The target is a MoaF-related domain-containing protein from Gammaproteobacteria.

Target sequence: MKYLGKMVEYSYEVGEAYSIKFSQNHCTWLCTQGNMKGATGDELYSATEVASNVLFVSWLEGNGEVVSLVLNFDEMRIYCSYVEPAQGRHQWEGTISYWGPIK

Starting minibinder sequence: MSEILERYFEKADREIDSDVSEAELAAELDAIVREAERSDASISREELEESIERGAEIYEKHKPKYPRKARIFGKLLSRAQTTLYRKGQQ

Computed backbone of the complex, before any changes:
């Protein structure tokens, strides 16, 4: 699966929304709707195609949080697990609304 | 506005602009989120939308001086909002 030079847009149930742009070694995420609209980060990430049209993405943020995403482009669903060092593991899921060239 | 979310907003708005550490802020706000998880309280879609507006205001207010604390505030708020909203859909 080719993901370099592409982006994904997705949202969670409460309407919090994000985009991620994939480059060679880093991805750039942006909060496009929600409490932190405009928040952004640039992360050193890993991505693995774990099944046809299913991408597993992970990174470590500068605040020590670990983010793991499963992007299922057949279902157009996202599944996120993240770990906060002091508060533990949390899991979210949502809907993918765009997968394709960087807009 | 939900009483749980009101306490969350009041505590966060006061403590972000203070000498409370990032770790202490996270622990105090997480305690309120856990209270929401254990409670019977819920919020409507309208209350959720109102809380997002207030969350965005507090985030923008503090982001210039305290970007890491503002980030902690916003992430934990999203958990509380999701929990309370889901309870209202049952």
């Amino acid at each position: 699966m080719k993901y370099l030079g592409k982006m994904v847009e997705y949202s969670y149930e409460v309407g919090e929304a994000y985009s991620i742009k994939f480059s060679q070694n880093h991805c750039t995420w942006l909060c496009t709707q929600g409490n932190m609209k405009g928040a952004t980060g640039d992360e050193l990430y890993s991505a693995t195609e774990v099944a046809s049209n299913v991408l597993f993405v992970s990174w470590l943020e500068g605040n020590g949080e670990v983010v793991s995403l499963v992007l299922n482009f057949d279902e157009m669903r996202i599944y996120c697990s993240y770990v906060e060092p002091a508060q533990g593991r949390h899991q979210w899921e949502g809907t993918i609304s765009y997968w394709g060239p960087i807009k | 506005m939900s009483e749980i979310l009101e306490r969350y907003f009041e505590k966060a708005d006061r403590e972000i602009d203070s000498d409370v550490s990032e770790a202490e802020l996270a622990a105090e706000l997480d305690a309120i989120v856990r209270e929401a998880e254990r409670s019977d309280a819920s919020i409507s879609r309208e209350e959720l939308e109102e809380s997002i507006e207030r969350g965005a205001e507090i985030y923008e207010k503090h982001k210039p001086k305290y970007p890491r604390k503002a980030r902690i505030f916003g992430k934990l708020l999203s958990r509380a909002q999701t929990t309370l909203y889901r309870k209202g859909q049952q």

All structures and binding outcomes here are computed, and none has been tested by experiment.

## Mutant 1

Tyr59Asn, in binder helix 3, replaces a ring resting on target Met36. Arg79Leu, in helix 4, replaces an arginine that salt-bridges target Glu84, hydrogen-bonds to His90 and lies against His90 and Trp92. The binder's predicted grip is thereby loosened.

Leu79 keeps the packing but loses both polar links, while Asn59 only grazes Met36. Either loss could be responsible.

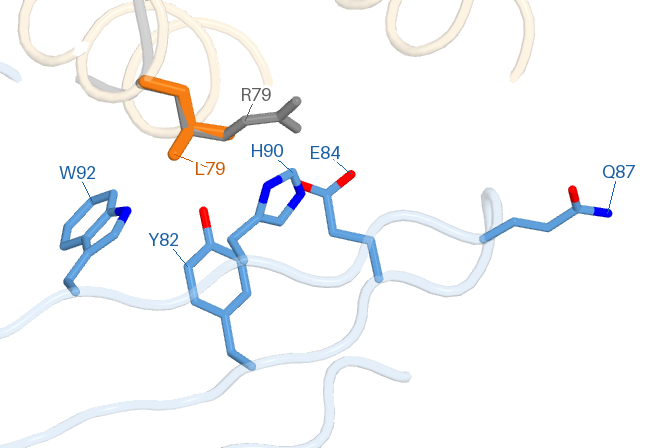
Arg79Leu, with the old side chain gray, the new one orange, and target residues including Glu84, His90 and Trp92 blue. Dashes in these pictures mark polar contacts in a single prediction; the discussion ignores those that don't recur across predictions.

## Mutant 2

Leu77Pro and Gln81Leu alter two helix 4 residues that meet target Asn35, through packing and a hydrogen bond respectively. The prediction for this pair is much looser binding.

No reliable bound arrangement emerges. Proline probably disrupts the helix, and leucine's side chain cannot hydrogen-bond.

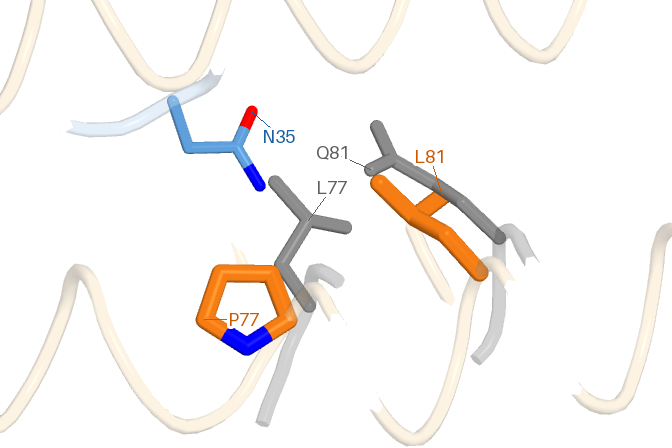
Leu77Pro and Gln81Leu beside target Asn35.

## Mutant 3

Tyr85Asp and Arg86Lys change helix 4 neighbors that lean on target Glu13, the arginine also forming a salt bridge. This variant is expected to lose affinity.

Its placement on the target is uncertain, but aspartate may be repelled by Glu13.

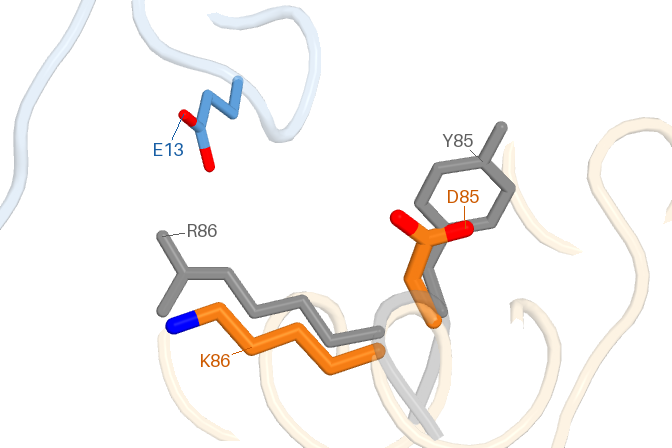
Tyr85Asp and Arg86Lys near target Glu13.

## Mutant 4

Tyr59Leu and Lys75Glu replace two residues touching target Met36. The lysine, in helix 4, also pairs with target Glu61 and Glu65. Carrying both substitutions, the binder is predicted to be far weaker than the running best.

The complex cannot be modeled with confidence. Reversing the charge beside two glutamates plausibly turns attraction into repulsion, though losing the tyrosine may contribute.

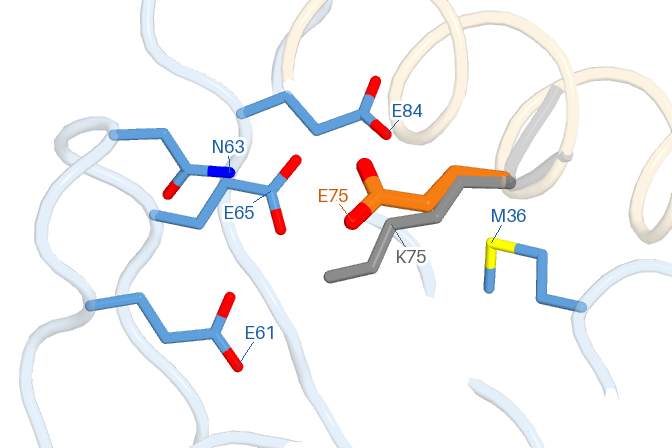
Lys75Glu overlaid on the earlier pose, near target Met36, Glu61 and Glu65.

## Mutant 5

Lys63Arg in helix 3 and Arg68Leu in helix 4 affect residues that merely brush target Gly38 and Asn63, respectively. Incorporating them is predicted to reduce affinity.

The binder sits differently, with Arg63 against target Gln87 and Leu68 just reaching target Asn35. The faint original contacts do not explain this shift.

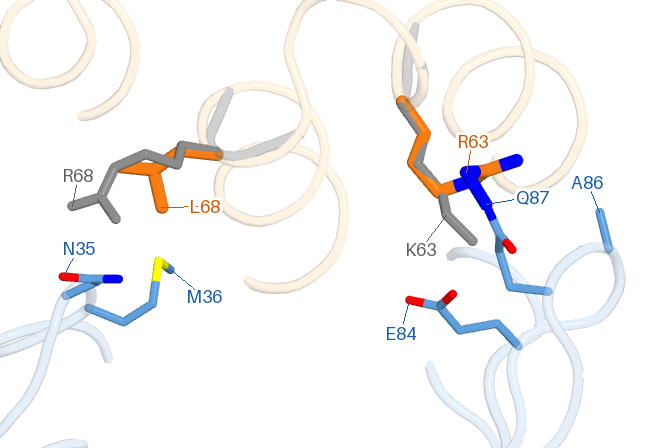
Lys63Arg and Arg68Leu near target Asn35 and Gln87, with the old binder overlaid on the new pose.

## Mutant 6

Ile52Gln changes a helix 3 residue lying on target Gly34, and Thr83Pro a helix 4 residue with no lasting target contact. With these in place, the modeled binder holds much more loosely.

No dependable pose is found. Proline lacks the backbone hydrogen a helix needs, making it the likelier culprit.

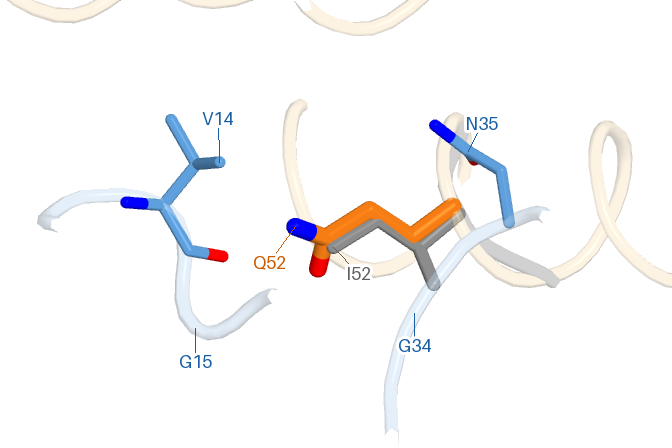
Ile52Gln overlaid on the earlier pose, near target Val14 and Gly34.

## Mutant 7

The binder is altered by Lys63Pro, at its glancing contact with target Gly38, and Arg79Lys, at its links to target Glu84, His90 and Trp92. Its computed grip is greatly loosened.

The new contacts are uncertain. Proline may distort helix 3, and lysine may fail to reproduce arginine's polar links.

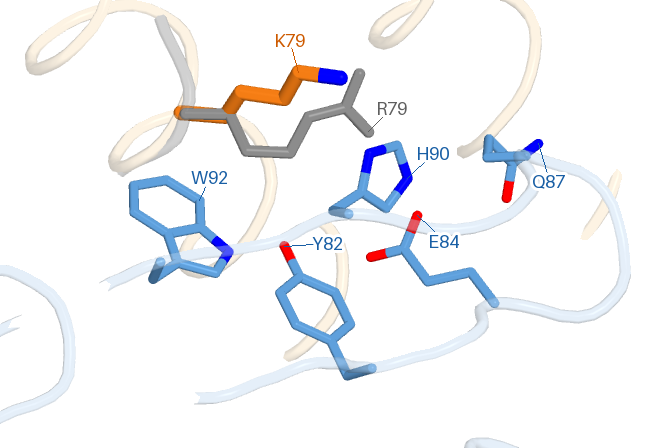
Arg79Lys overlaid on the earlier pose, near target Glu84, His90 and Trp92.

## Mutant 8

Ile52Met changes the residue against target Gly34, while Ser78Arg replaces a helix 4 serine hydrogen-bonded to target Glu16 and Asn35. The prediction here is binding much like that of the running best, still the starting design.

Met52 lies against target Val14 and Glu16. Arg78 contacts target Trp92, salt-bridges Glu16 and hydrogen-bonds to Tyr18. These gains may only offset the lost serine bonds and the cost of partly burying a charge.

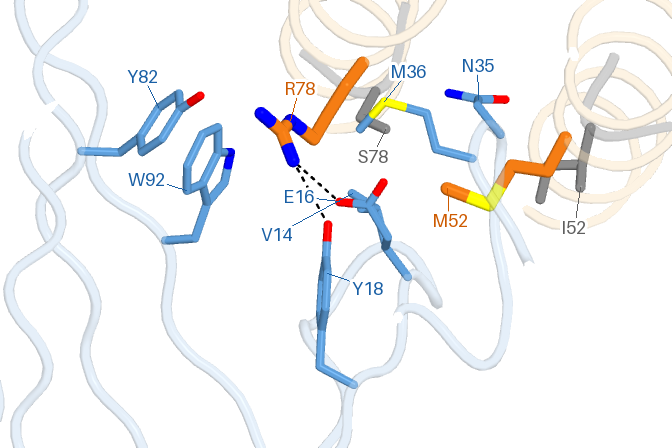
Ser78Arg and Ile52Met among target Val14, Glu16, Tyr18 and Trp92.

## Mutant 9

Ala56Asn enlarges a helix 3 residue that scarcely reaches target Gly34 and Asn35. Lys75Arg keeps the positive charge facing target Met36, Glu61 and Glu65. This variant is expected to gain affinity, and it becomes the running best.

Asn56 nestles against target Asn35 and hydrogen-bonds to its backbone. Arg75 retains the lysine's packing and salt bridges, while binder Thr82 loses contact with target Trp92. The backbone bond is a plausible source of the gain, but arginine's broader charged group could also help.

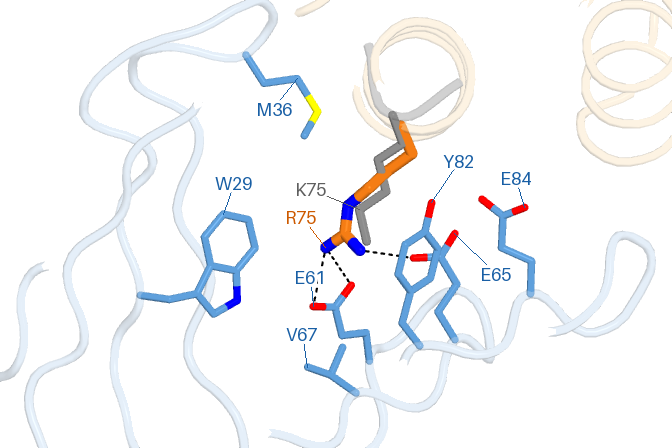
Lys75Arg beside target Met36, Glu61 and Glu65.

## Mutant 10

Tyr85Trp enlarges a ring that now rests on target Val14. Carrying it, the binder is predicted to bind about as well as the running best, so the substitution is not kept.

Trp85 still meets Val14. Binder Thr82 and Arg86 regain packing with target Trp92 and Glu13, while binder Tyr59 loses it with target Ala39. Either ring seems adequate.

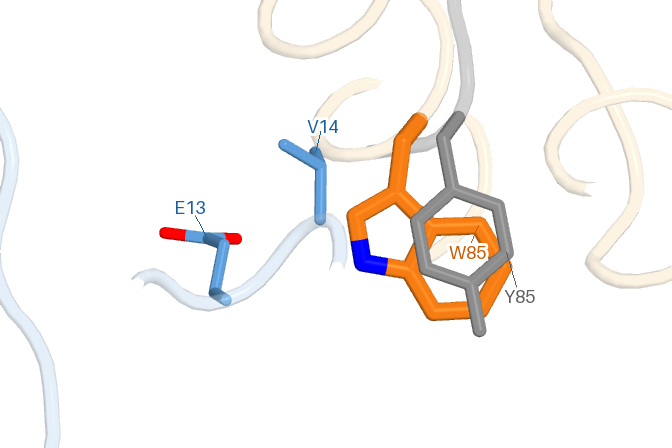
Tyr85Trp beside target Glu13 and Val14.

## Mutant 11

Leu77Phe changes the leucine against target Asn35, and Arg79Lys the arginine engaging target Glu84 and His90. Incorporating both is predicted to reduce affinity sharply.

Phe77 hardly reaches Asn35, and Lys79 holds His90 but loses the Glu84 salt bridge. New contacts from binder Arg68 and Leu76 to target Asn63 and Gln87 apparently cannot compensate. Either substitution could account for the drop.

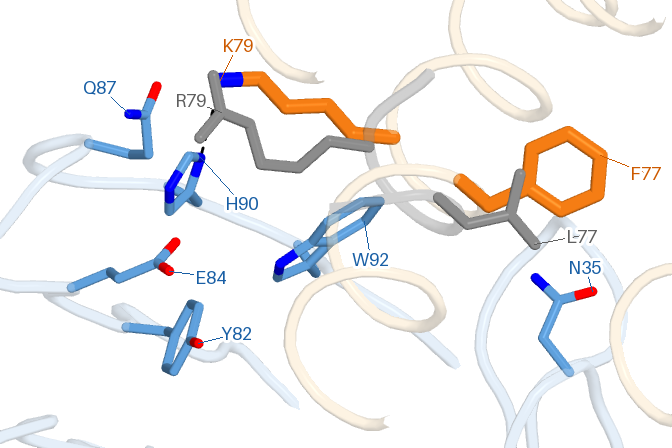
Arg79Lys and Leu77Phe with target Asn35, Glu84 and His90.

## Mutant 12

In helix 3, Arg45Val replaces a residue skimming target Glu13, and Leu48Tyr one seated on target Val14. Once both are made, predicted binding is far looser.

Val45 has no persistent target contact, whereas Tyr48 stays on Val14 and hydrogen-bonds to its backbone. These contacts do not explain so large a loss, though removing a positive charge near Glu13 may matter.

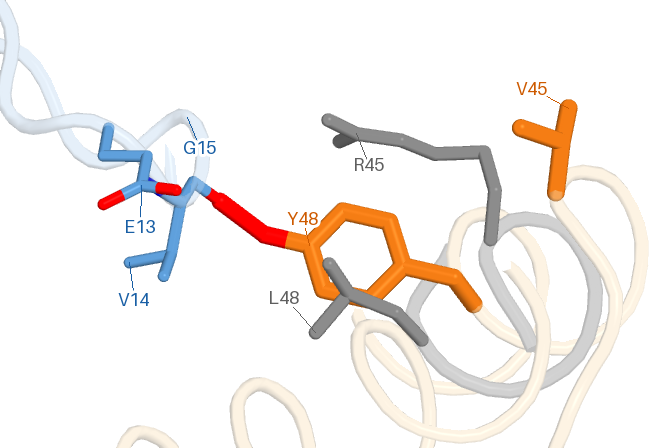
Leu48Tyr and Arg45Val near target Glu13, Val14 and Gly15.

## Mutant 13

The binder is altered by Ile52His, opposite target Gly34, and Leu76Tyr, at a light helix 4 contact with target Glu84. Its predicted grip stays about the same, and neither substitution is retained.

His52 meets target Gly15 and Gly34, and Tyr76 meets target Glu84 and Gln87. Binder Arg45 gains a hydrogen bond to the target's Glu13 backbone, but binder Arg75 loses its packing with target Met36. The changes may cancel.

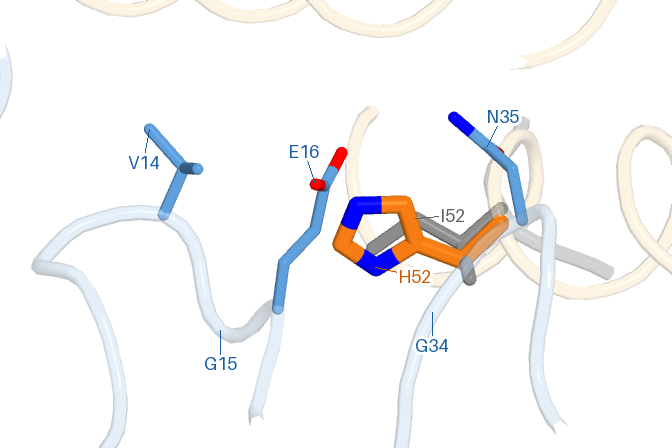
Ile52His near target Gly15 and Gly34.

## Mutant 14

Asp30Gly removes a helix 2 side chain touching target Gln87, and Ser78Met removes the hydroxyl bonded to target Glu16 and Asn35. The prediction for this pair is tighter binding, and both are carried forward.

Met78 fits against target Tyr12, Val14, Glu16 and Trp92, a largely nonpolar patch that plausibly suits a flexible, uncharged chain. Gly30 makes little contact, but binder Arg34 now hydrogen-bonds to Gln87. Binder Arg45 and Asn56 add bonds to the target backbone at Glu13 and Gly34, while binder Tyr59 leaves target Ala39. Both substitutions may contribute.

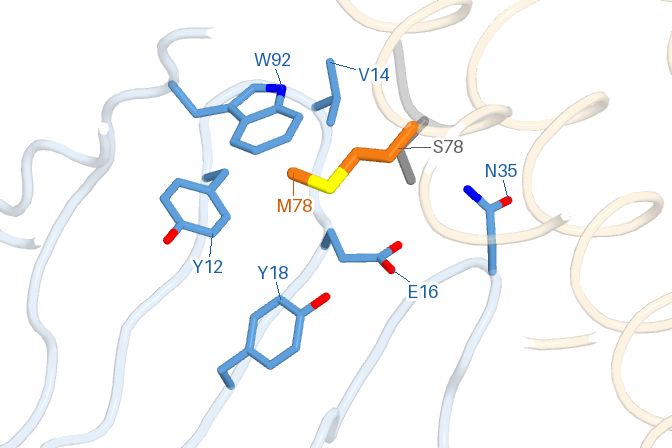
Ser78Met among target Tyr12, Val14, Glu16 and Trp92.

## Mutant 15

Arg71Lys shortens a helix 4 residue that lies on target Trp29 and salt-bridges Glu61. This variant is expected to gain affinity and becomes the running best.

Lys71 keeps the salt bridge and rests on target Met36 instead. This substitution alone produces the predicted gain, perhaps because the slimmer chain fits better while preserving the charge.

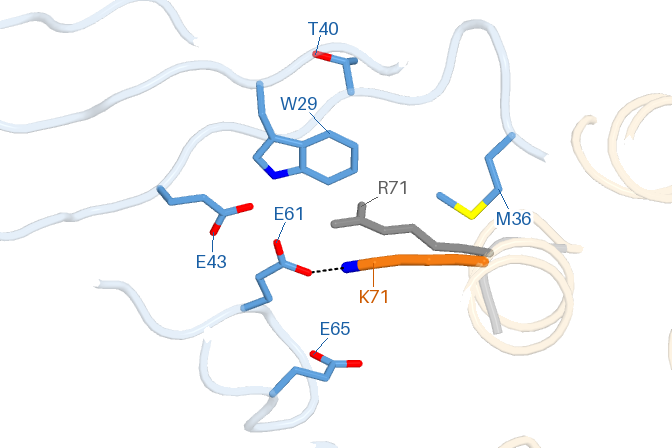
Arg71Lys near target Trp29, Met36 and Glu61.

## Mutant 16

Ile52Gln makes the residue against target Gly34 polar, and Lys63Ser shortens the one grazing target Gly38. With both in place, the binder is predicted to bind more tightly, and both are kept.

Gln52 and binder Arg45 each gain a hydrogen bond to the target's Val14 backbone, which may explain the improvement, as Ser63 has no stable target contact. Ile52Gln also appears in mutant 6, so this result strengthens the suspicion against Thr83Pro there.

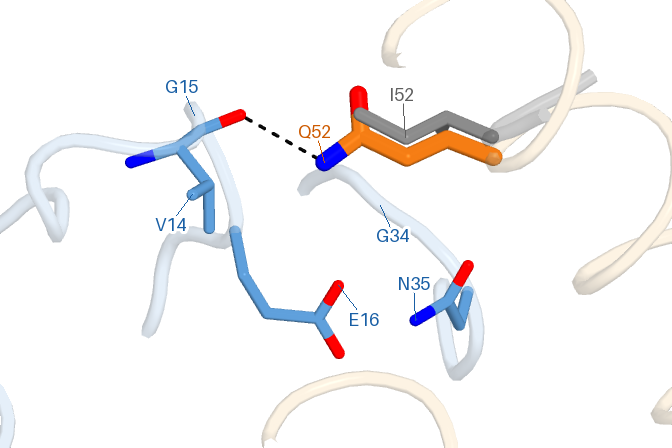
Ile52Gln beside target Val14, Gly15 and Gly34.

## What the predictions favor

Mutant 16 is the best design overall, with predicted binding far better than the start. It carries Asp30Gly, Ile52Gln, Ala56Asn, Lys63Ser, Arg71Lys, Lys75Arg and Ser78Met.

Final sequence: MSEILERYFEKADREIDSDVSEAELAAELGAIVREAERSDASISREELEESQERGNEIYEKHSPKYPRKAKIFGRLLMRAQTTLYRKGQQ

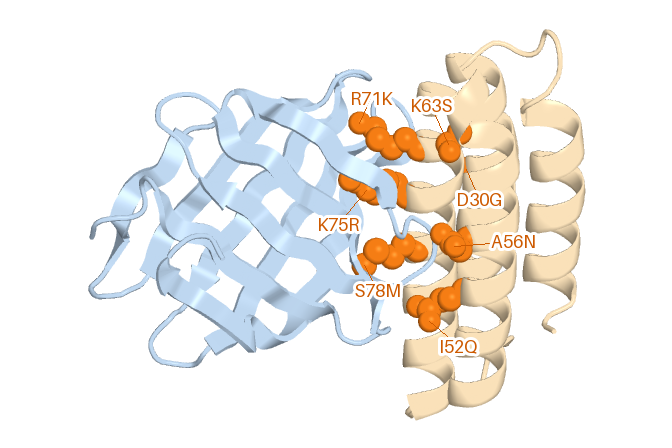
The final complex, with the target pale blue, the binder pale orange and side chains that differ from the start as orange spheres.

Helix 4 carries much of the confidently modeled interface. The predictions favor positive side chains facing the target's glutamates: binder Lys71 and Arg75 at the Glu61 and Glu65 patch, and binder Arg86 at Glu13. They also favor nonpolar packing, with binder Met78 against target Tyr12, Val14 and Trp92, and binder Leu48 and an aromatic residue at position 85 against Val14.

Polar binder side chains suit the target's exposed backbone, with Arg45 and Gln52 reaching target Val14, and Asn56 reaching target Asn35 and Lys37. The target loop around Asn35 and Met36 also receives binder Tyr59, Leu77 and Gln81. These appear worth keeping, as does binder Arg79 against target His90, although each is changed only in paired substitutions.

The predictions argue against prolines in the contacting helices and against acidic side chains beside the target's glutamates. Extra bulk or extra contacts alone do not ensure a predicted gain.